# Reading a nanobody interface, substitution by substitution

The target was the DUF4240 domain-containing protein from Marivirga lumbricoides.

Target sequence: MEDLKERIFKVIEKQVEMKEFENWLYSNVQLSERMDEELILQLYIFNYNQQGVGYEFKTLFLSFFEEREFTDWKIITNLETLSEGCKEPETILADFCDLGYENYPYLTSIGYNKYELEDYAYFNRSREQMINEIQEEASRLLAEIKDWLRTHPGEDLSKFESRTKKIDMIPNNFPENVIKTESTSNKWWEFWK

Starting nanobody, numbered sequentially along its chain: DVQLVESGGGLVQPGGSLRLSCAASGRTISNYNVGWFRQAPGKAREFVVAIGWYGDTQDAVSLEGRFTISRDNAKNTVYLQINSLRPEDTAVYYCASGRSSLYGSLRSEDTYDYWGQGTLVTVSS

The two are predicted to dock like this:
Amino acid sequence: MEDLKERIFKVIEKQVEMKEFENWLYSNVQLSERMDEELILQLYIFNYNQQGVGYEFKTLFLSFFEEREFTDWKIITNLETLSEGCKEPETILADFCDLGYENYPYLTSIGYNKYELEDYAYFNRSREQMINEIQEEASRLLAEIKDWLRTHPGEDLSKFESRTKKIDMIPNNFPENVIKTESTSNKWWEFWK
Amino acid sequence: DVQLVESGGGLVQPGGSLRLSCAASGRTISNYNVGWFRQAPGKAREFVVAIGWYGDTQDAVSLEGRFTISRDNAKNTVYLQINSLRPEDTAVYYCASGRSSLYGSLRSEDTYDYWGQGTLVTVSS
Repeated sequence: MEDLKERIFKVIEKQVEMKEFENWLYSNVQLSERMDEELILQLYIFNYNQQGVGYEFKTLFLSFFEEREFTDWKIITNLETLSEGCKEPETILADFCDLGYENYPYLTSIGYNKYELEDYAYFNRSREQMINEIQEEASRLLAEIKDWLRTHPGEDLSKFESRTKKIDMIPNNFPENVIKTESTSNKWWEFWK
Repeated sequence: DVQLVESGGGLVQPGGSLRLSCAASGRTISNYNVGWFRQAPGKAREFVVAIGWYGDTQDAVSLEGRFTISRDNAKNTVYLQINSLRPEDTAVYYCASGRSSLYGSLRSEDTYDYWGQGTLVTVSS
């Protein structure tokens, strides 16, 4: 079940192609014997050829998991992406800003690099220098989380507290923090749209 | 780019020992999952042993502890020590590396995104 959860999350985040997942699923005899479980049944009867398949898959299958499970997974995988020198980190950084505002305050500092990337000429640094700094910050934060998980296995990442000093915002150089998205749904998975 | 290069395979006698190496580049292996898999002729590739991204190790119970993983962070290299070699250990041995798998199993091939080309171990009877 945990391997299936991870694979579903990878499909949702496009780390595994939908067609590759479908082919893997249909060739998996062990899963096909577990269709009395609702999640497994829904995976096999899902229409993989429908329009908007990515959105429909995400909406349906996230409903089978706790919000923290997907959020924690996404934090880890996105920090690793940044630590590898992501050339286009803006979406990840924006997500980290949102999470930092809510329940993951340790993501605020790295998330605010988004604004420096948008105005790199003002900061007299190249985009490549900024990417390297983001990479280093992500690597440090991920290392702290690794150490914490070693002694707190299975704990909710909202309980992690970074020892790294929060980077102060440069107030005159960043937009005021305005919440640009609101959820009108009581379903947590739509937050990740 | 990430590359994994296995070495140390060869022909060995039953009861012997062998140490395989996996040299990595483009990825600091102490920060990633690293696993060893093997594929015998005519069989599916199977899990042997792994060390996780935060330091935990797992091995295949069926191999009775004969396979031990270790790493040398200074050389960015992972080792597979194979003891008490048997003819059924004849296989191509693959090193694999993967990003953190918060929910995935170290035993699953899906955990690993980069694979070496493999090194052949032949145990003569």

All structures and binding effects here were computed, and experiments would be needed to confirm them.

## CDR3 and its flanking contacts

Step 1 made R27H/Y103K in the binder. R27, in CDR1, had formed a salt bridge with target E84. Y103, in CDR3, had rested against target E2, K5, F9, E69 and W73, with hydrogen bonds to E6 and the E69 backbone. The variant ranked far lower than the starting design, which remained the running best. It could not be placed reliably on the target. A flexible, charged lysine was plausibly a poor substitute for a broad aromatic ring, though R27H may have contributed.

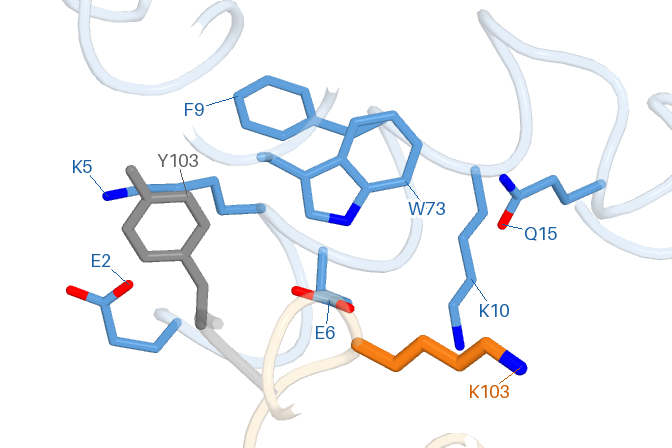
Y103K overlaid on the earlier pose, with the old side chain gray, the new one orange and target residues including E6, F9 and W73 blue. Dashes in these pictures mark polar contacts in a single prediction; the text counts only contacts that most of the models share.

Step 2 tried S100Y/S101A/Y103L. Binder S100 had hydrogen-bonded to target E80 through both backbone and side chain, S101 had grazed target E6, and Y103 had lain against target F9 and W73. By the model, this design was much less likely to bind, and its position was uncertain. Crowding at 100 or loss of the ring at 103 could have been responsible.

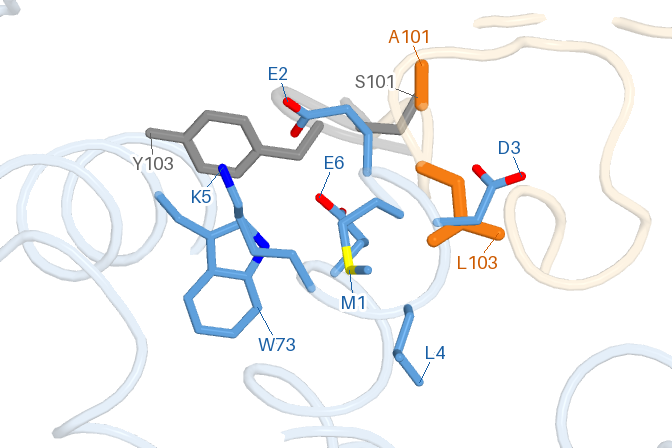
Y103L/S101A overlaid on the earlier pose, near target E2, K5, E6 and W73.

In step 3, L102S/D110W replaced a leucine lying against target D72 and W73 and an aspartate paired with target R7. The combination was predicted to be severely damaging. No dependable pose emerged, but giving up a nonpolar contact and a charge pair together was a likely cause.

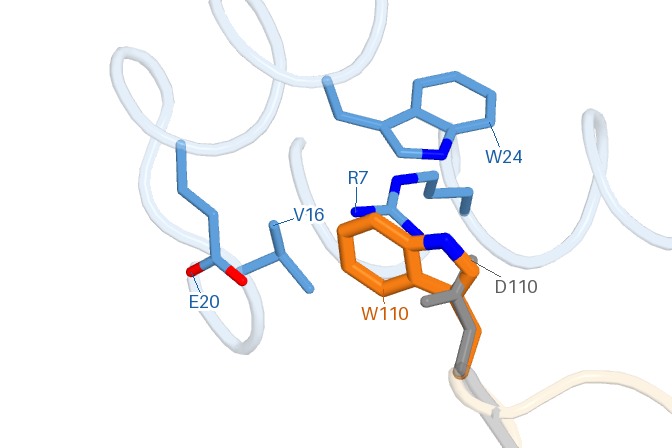
D110W overlaid on the earlier pose, near target R7, V16, E20 and W24.

Step 4 combined W53Y/S100A. Binder W53, in CDR2, had covered target I76, K146 and L149, while S100 had bonded to target E80. The result was far inferior by the score, so the starting design stayed in place. Without a trustworthy pose, the cause was open: tyrosine might have covered too little of the largely nonpolar patch, or the serine hydroxyl might have been missed.

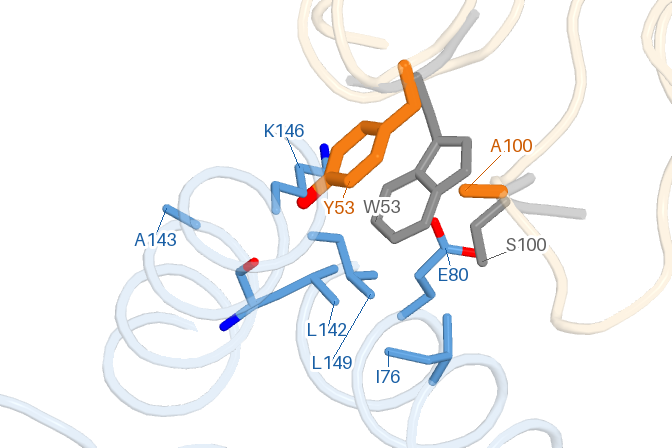
W53Y/S100A overlaid on the earlier pose, near target I76, E80, K146 and L149.

Step 5 made S100A/R107S, again removing the hydroxyl that bonded to target E80, along with an arginine that had no lasting target contact. This design ranked higher and became the running best. A100 kept the backbone bond to target E80, while L102 gained contact with target I76, S101 settled against target E6, and S105 added a hydrogen bond to target D3. Neither substitution could claim the gain alone. The hydroxyl did appear dispensable, however, which pointed to W53Y as the likelier problem in step 4.

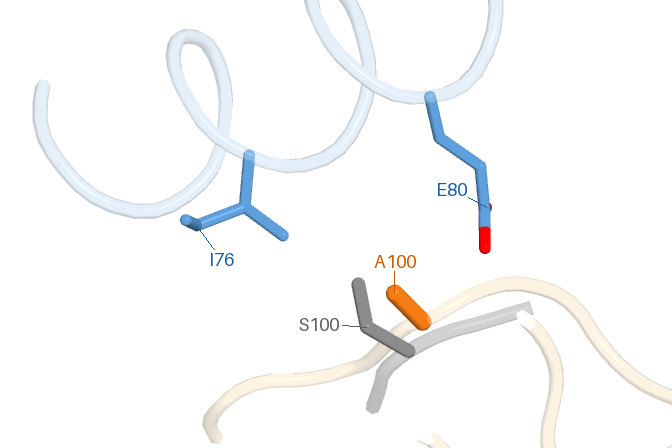
S100A beside target I76 and E80.

## CDR2 and target K146 and R150

Step 6 introduced Y54T/G55D. Binder Y54 had leaned on target K146 and R150, its backbone bonding to the latter, whereas G55 had only brushed that arginine. The variant was expected to be a stronger binder, and both substitutions were carried forward. T54 kept the backbone bond and the contact with target K146, D55 formed a salt bridge with target R150, and W53 gained a backbone bond to target K146. An acid probably suited this basic patch, even though binder R71 now sat near the like charge of target K146.

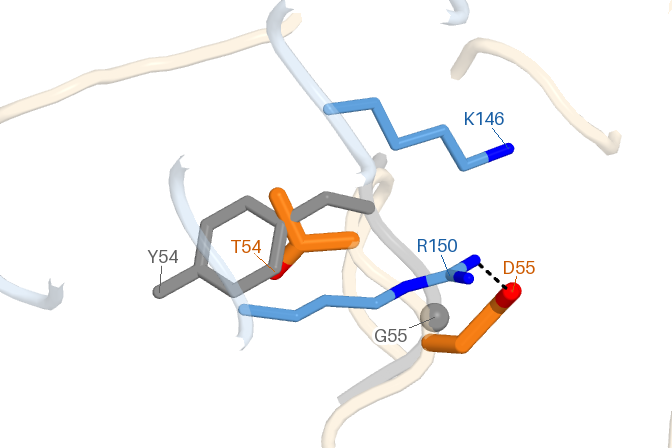
Y54T/G55D beside target K146 and R150.

Step 7, T54Y/D55G/S105D, restored the original residues facing target K146 and R150 and replaced a serine hydrogen-bonded to target D3. It ranked far below the running best. The salt bridge to target R150 disappeared, and D105 scarcely reached target D3. Because the fall was larger than the gain in step 6, S105D probably carried a cost of its own, as might be expected from bringing two aspartates together.

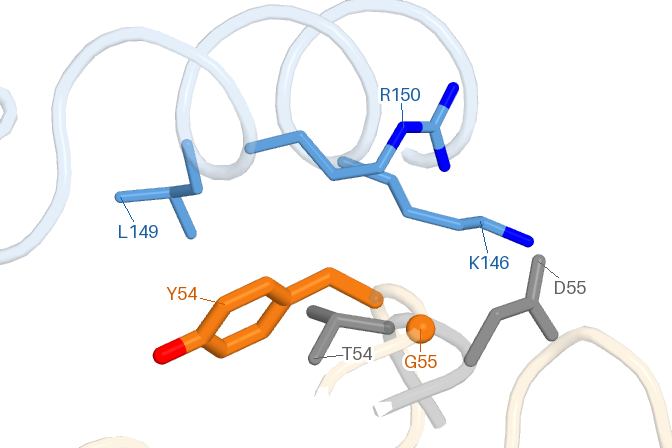
T54Y/D55G beside target K146, L149 and R150.

## CDR1 and the middle of CDR3

Step 8 made S30Q/N31D/R99W. The backbone of binder S30 had bonded to target K146, and N31 had lightly touched target E80. R99 had formed a salt bridge with that glutamate and hydrogen bonds to target T77 and T81. These substitutions were predicted to be highly damaging, and the binder had no reliable placement. Tryptophan cannot reproduce arginine's charged network, and D31 may have added repulsion near target E80.

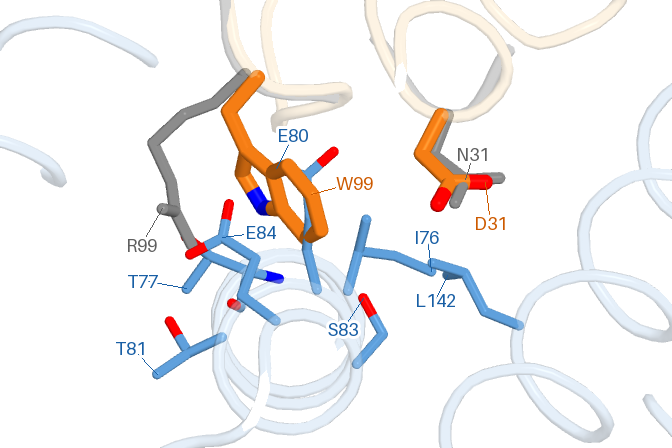
R99W/N31D overlaid on the earlier pose, near target T77, E80, T81 and E84.

Step 9 tested S30M/Y103F. S30 had made its backbone bond to target K146, and Y103 had sat among target E2, K5, E6, F9, E69 and W73. The design was inferior by the score and was set aside. M30 preserved the backbone bond and F103 most of the ring contacts, but the hydrogen bond to the target E69 backbone was gone. That suggested a role for the tyrosine hydroxyl, although a cost from methionine could not be excluded.

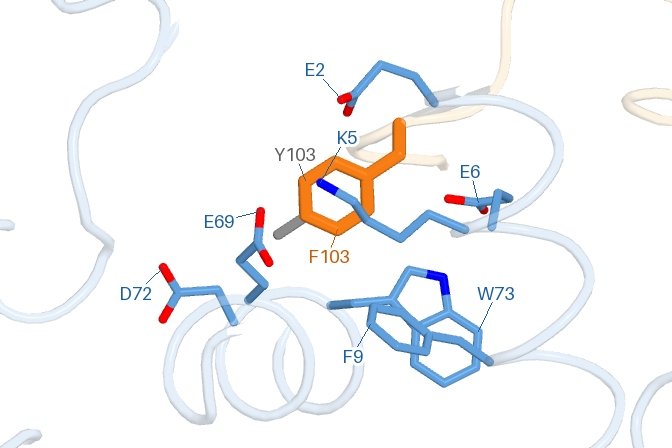
Y103F among target E2, K5, F9, E69 and W73.

In step 10, S30E/N31F/G104S altered two residues whose backbones bonded to the target, S30 to K146 and G104 to E6, along with N31 at the edge of target E80. By the model, the variant was more likely to bind, and it became the running best. Both backbone bonds survived. F31 lay against target S139, L142 and A143, while the S104 side chain and L102 backbone gained bonds to target E6. The added nonpolar contact, the new bonds or both probably outweighed two losses: Y103's contact with target W73 and S105's side-chain bond to target D3.

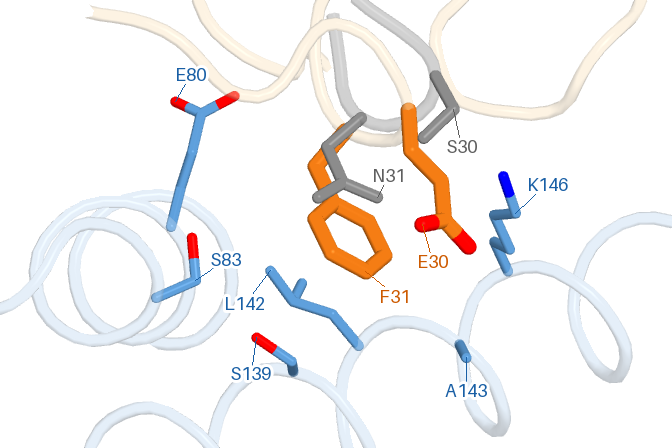
N31F/S30E near target S139, L142, A143 and K146.

## The CDR3 tip and the CDR1 edge

Step 11 tried Y103V/S105A. Y103 had spanned target E2, K5, E6, F9 and E69, and the S105 backbone had bonded to target D3. The design was expected to be a much weaker binder. V103 reached only target K5 and E6 and made neither of tyrosine's hydrogen bonds, while A105 hardly met target D3. Neighbouring L102 also lost contacts, so the short, branched valine may have left the whole tip poorly seated.

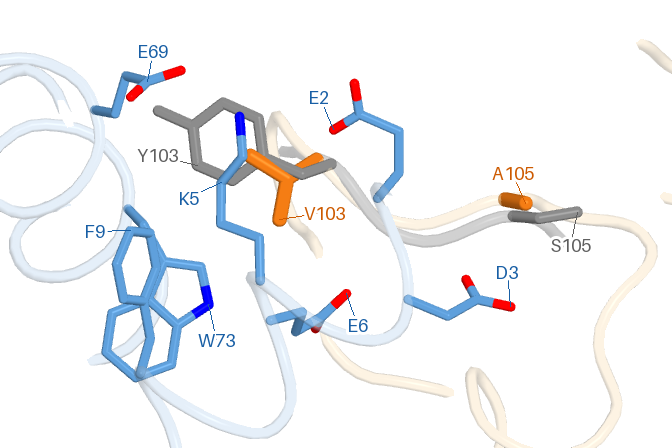
Y103V/S105A near target D3, K5, E6, F9 and E69.

Step 12 combined Y32F/L102Y/D110S. Y32 had touched target E80 and hydrogen-bonded to E84, L102 had nestled against target D72, W73 and I76, and D110 had engaged target R7 and W24. The variant ranked far lower. F32 kept its packing but lost the hydrogen bond, Y102 lost target W73 and the backbone bond to E6, and S110 only skimmed target R7 and K10. With losses at all three sites, no single substitution could be blamed.

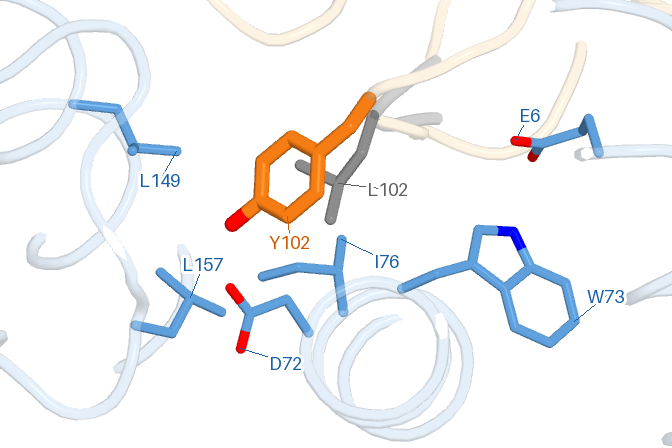
L102Y near target E6, D72, W73 and I76.

Step 13 made R27Q/L102P. By then R27 had only marginal contact with target E84, whereas L102 combined its packing with a backbone bond to target E6. The pair was predicted to be damaging. Q27 stayed marginal, and P102 retained target W73 and I76 but lost D72 and the E6 bond. Proline has no backbone NH to donate, which could explain the missing bond. Binder Y32 also lost its hold on target E84.

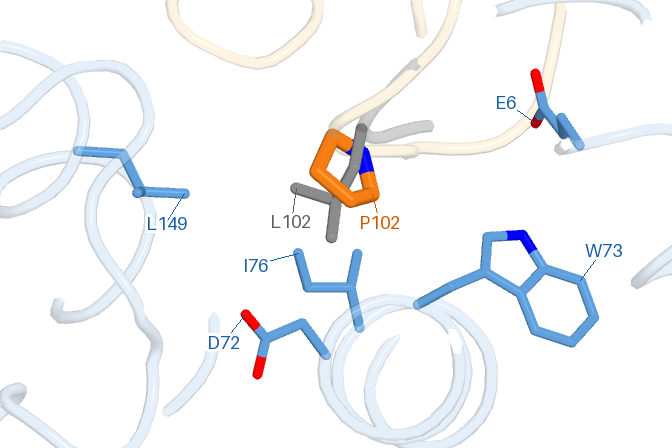
L102P near target E6, D72, W73 and I76.

In step 14, F31L/S104D replaced the ring lying on target S139, L142 and A143 and the serine bonded to target E6. The result ranked lower than the running best. L31 reached the same patch, but D104 made no hydrogen bonds to target E6, and L102 lost its bond there too. An acid beside target D3 and E6 seemed the likelier cause, although leucine was not tested alone.

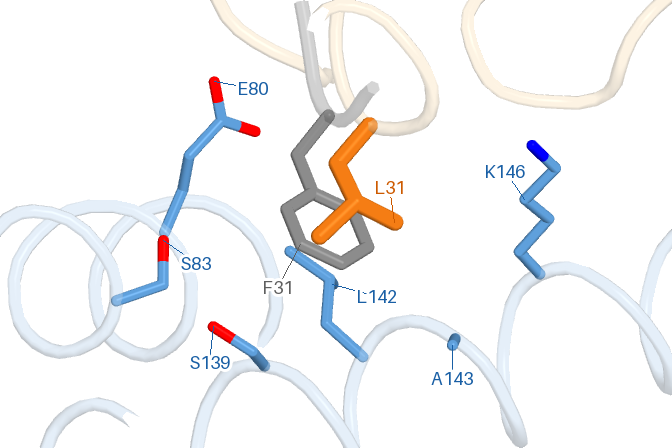
F31L beside target S139, L142 and A143.

Step 15 tested R27D/L102F, reversing a charge on the fringe of target E84 and enlarging the residue against target D72, W73 and I76. By the model, binding was far less likely. No pose was certain enough to interpret. Repulsion from target E84 and a poor fit for the rigid ring were both plausible.

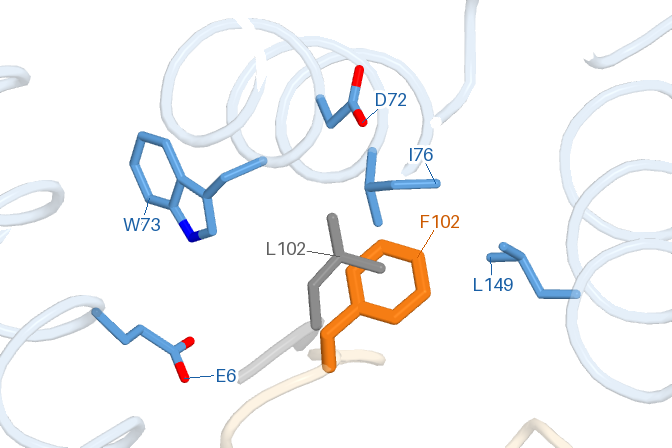
L102F overlaid on the earlier pose, near target D72, W73 and I76.

Step 16, L102T/Y103M, changed both the leucine against target D72, W73 and I76 and the tyrosine bonded to the target E69 backbone. This design was far inferior by the score. T102 hydrogen-bonded to target E6 but gave up leucine's packing. M103 kept much of tyrosine's packing, yet lost target E69. A new polar bond apparently could not make up for these losses.

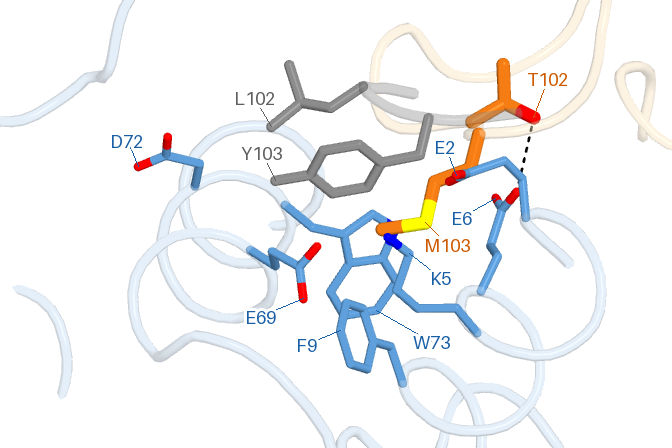
Y103M/L102T among target E6, F9, E69, D72 and W73.

Step 17 made T54D/L102F. T54 had contacted target K146 and bonded through its backbone to R150, while L102 had occupied its site on target D72, W73 and I76. The variant was expected to bind much more weakly. The binder shifted, leaving F102 against target K10 and D54 just within reach of target R150. Together with step 15, this suggested that phenylalanine fitted the leucine's site poorly, though neither step isolated it.

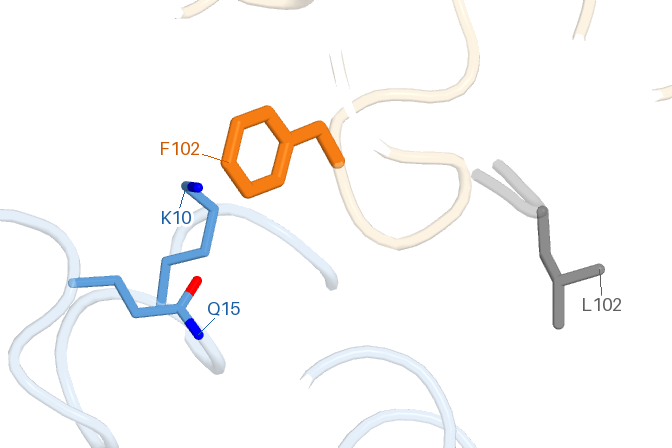
L102F near target K10 and Q15, with the earlier binder overlaid on the new pose.

## The whole interface

The best design overall came from step 10 and carried S30E/N31F/Y54T/G55D/S100A/G104S/R107S. It ranked far higher than the start, and its interface was predicted with confidence.

Final sequence: DVQLVESGGGLVQPGGSLRLSCAASGRTIEFYNVGWFRQAPGKAREFVVAIGWTDDTQDAVSLEGRFTISRDNAKNTVYLQINSLRPEDTAVYYCASGRASLYSSLSSEDTYDYWGQGTLVTVSS

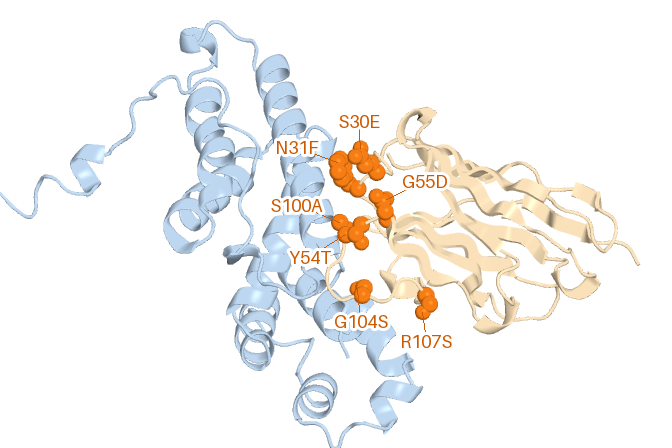
The final complex, with the target pale blue, the binder pale orange and side chains that differ from the start as orange spheres.

The predictions favored a CDR3 with leucine at 102 against target D72, W73 and I76, and tyrosine at 103 offering both a ring and a hydroxyl. Small, uncharged residues at binder positions 100, 104 and 105 suited backbone bonding to target E80, E6 and D3, respectively. Binder R99 and D110 supplied charges complementary to target E80 and R7.

In the other loops, the favored design placed a nonpolar side chain at 31 against target L142 and A143, and Y32 within bonding reach of target E84. It kept the large W53 ring over target I76 and L149, with T54 and acidic D55 facing target K146 and R150.

Since substitutions always came in groups, these preferences remained inferences. The predictions argued against replacing binder W53, R99, L102, Y103 or D110, against aromatic bulk at 102, and against acids at 104 or 105, where the binder faced the target's own acidic D3 and E6.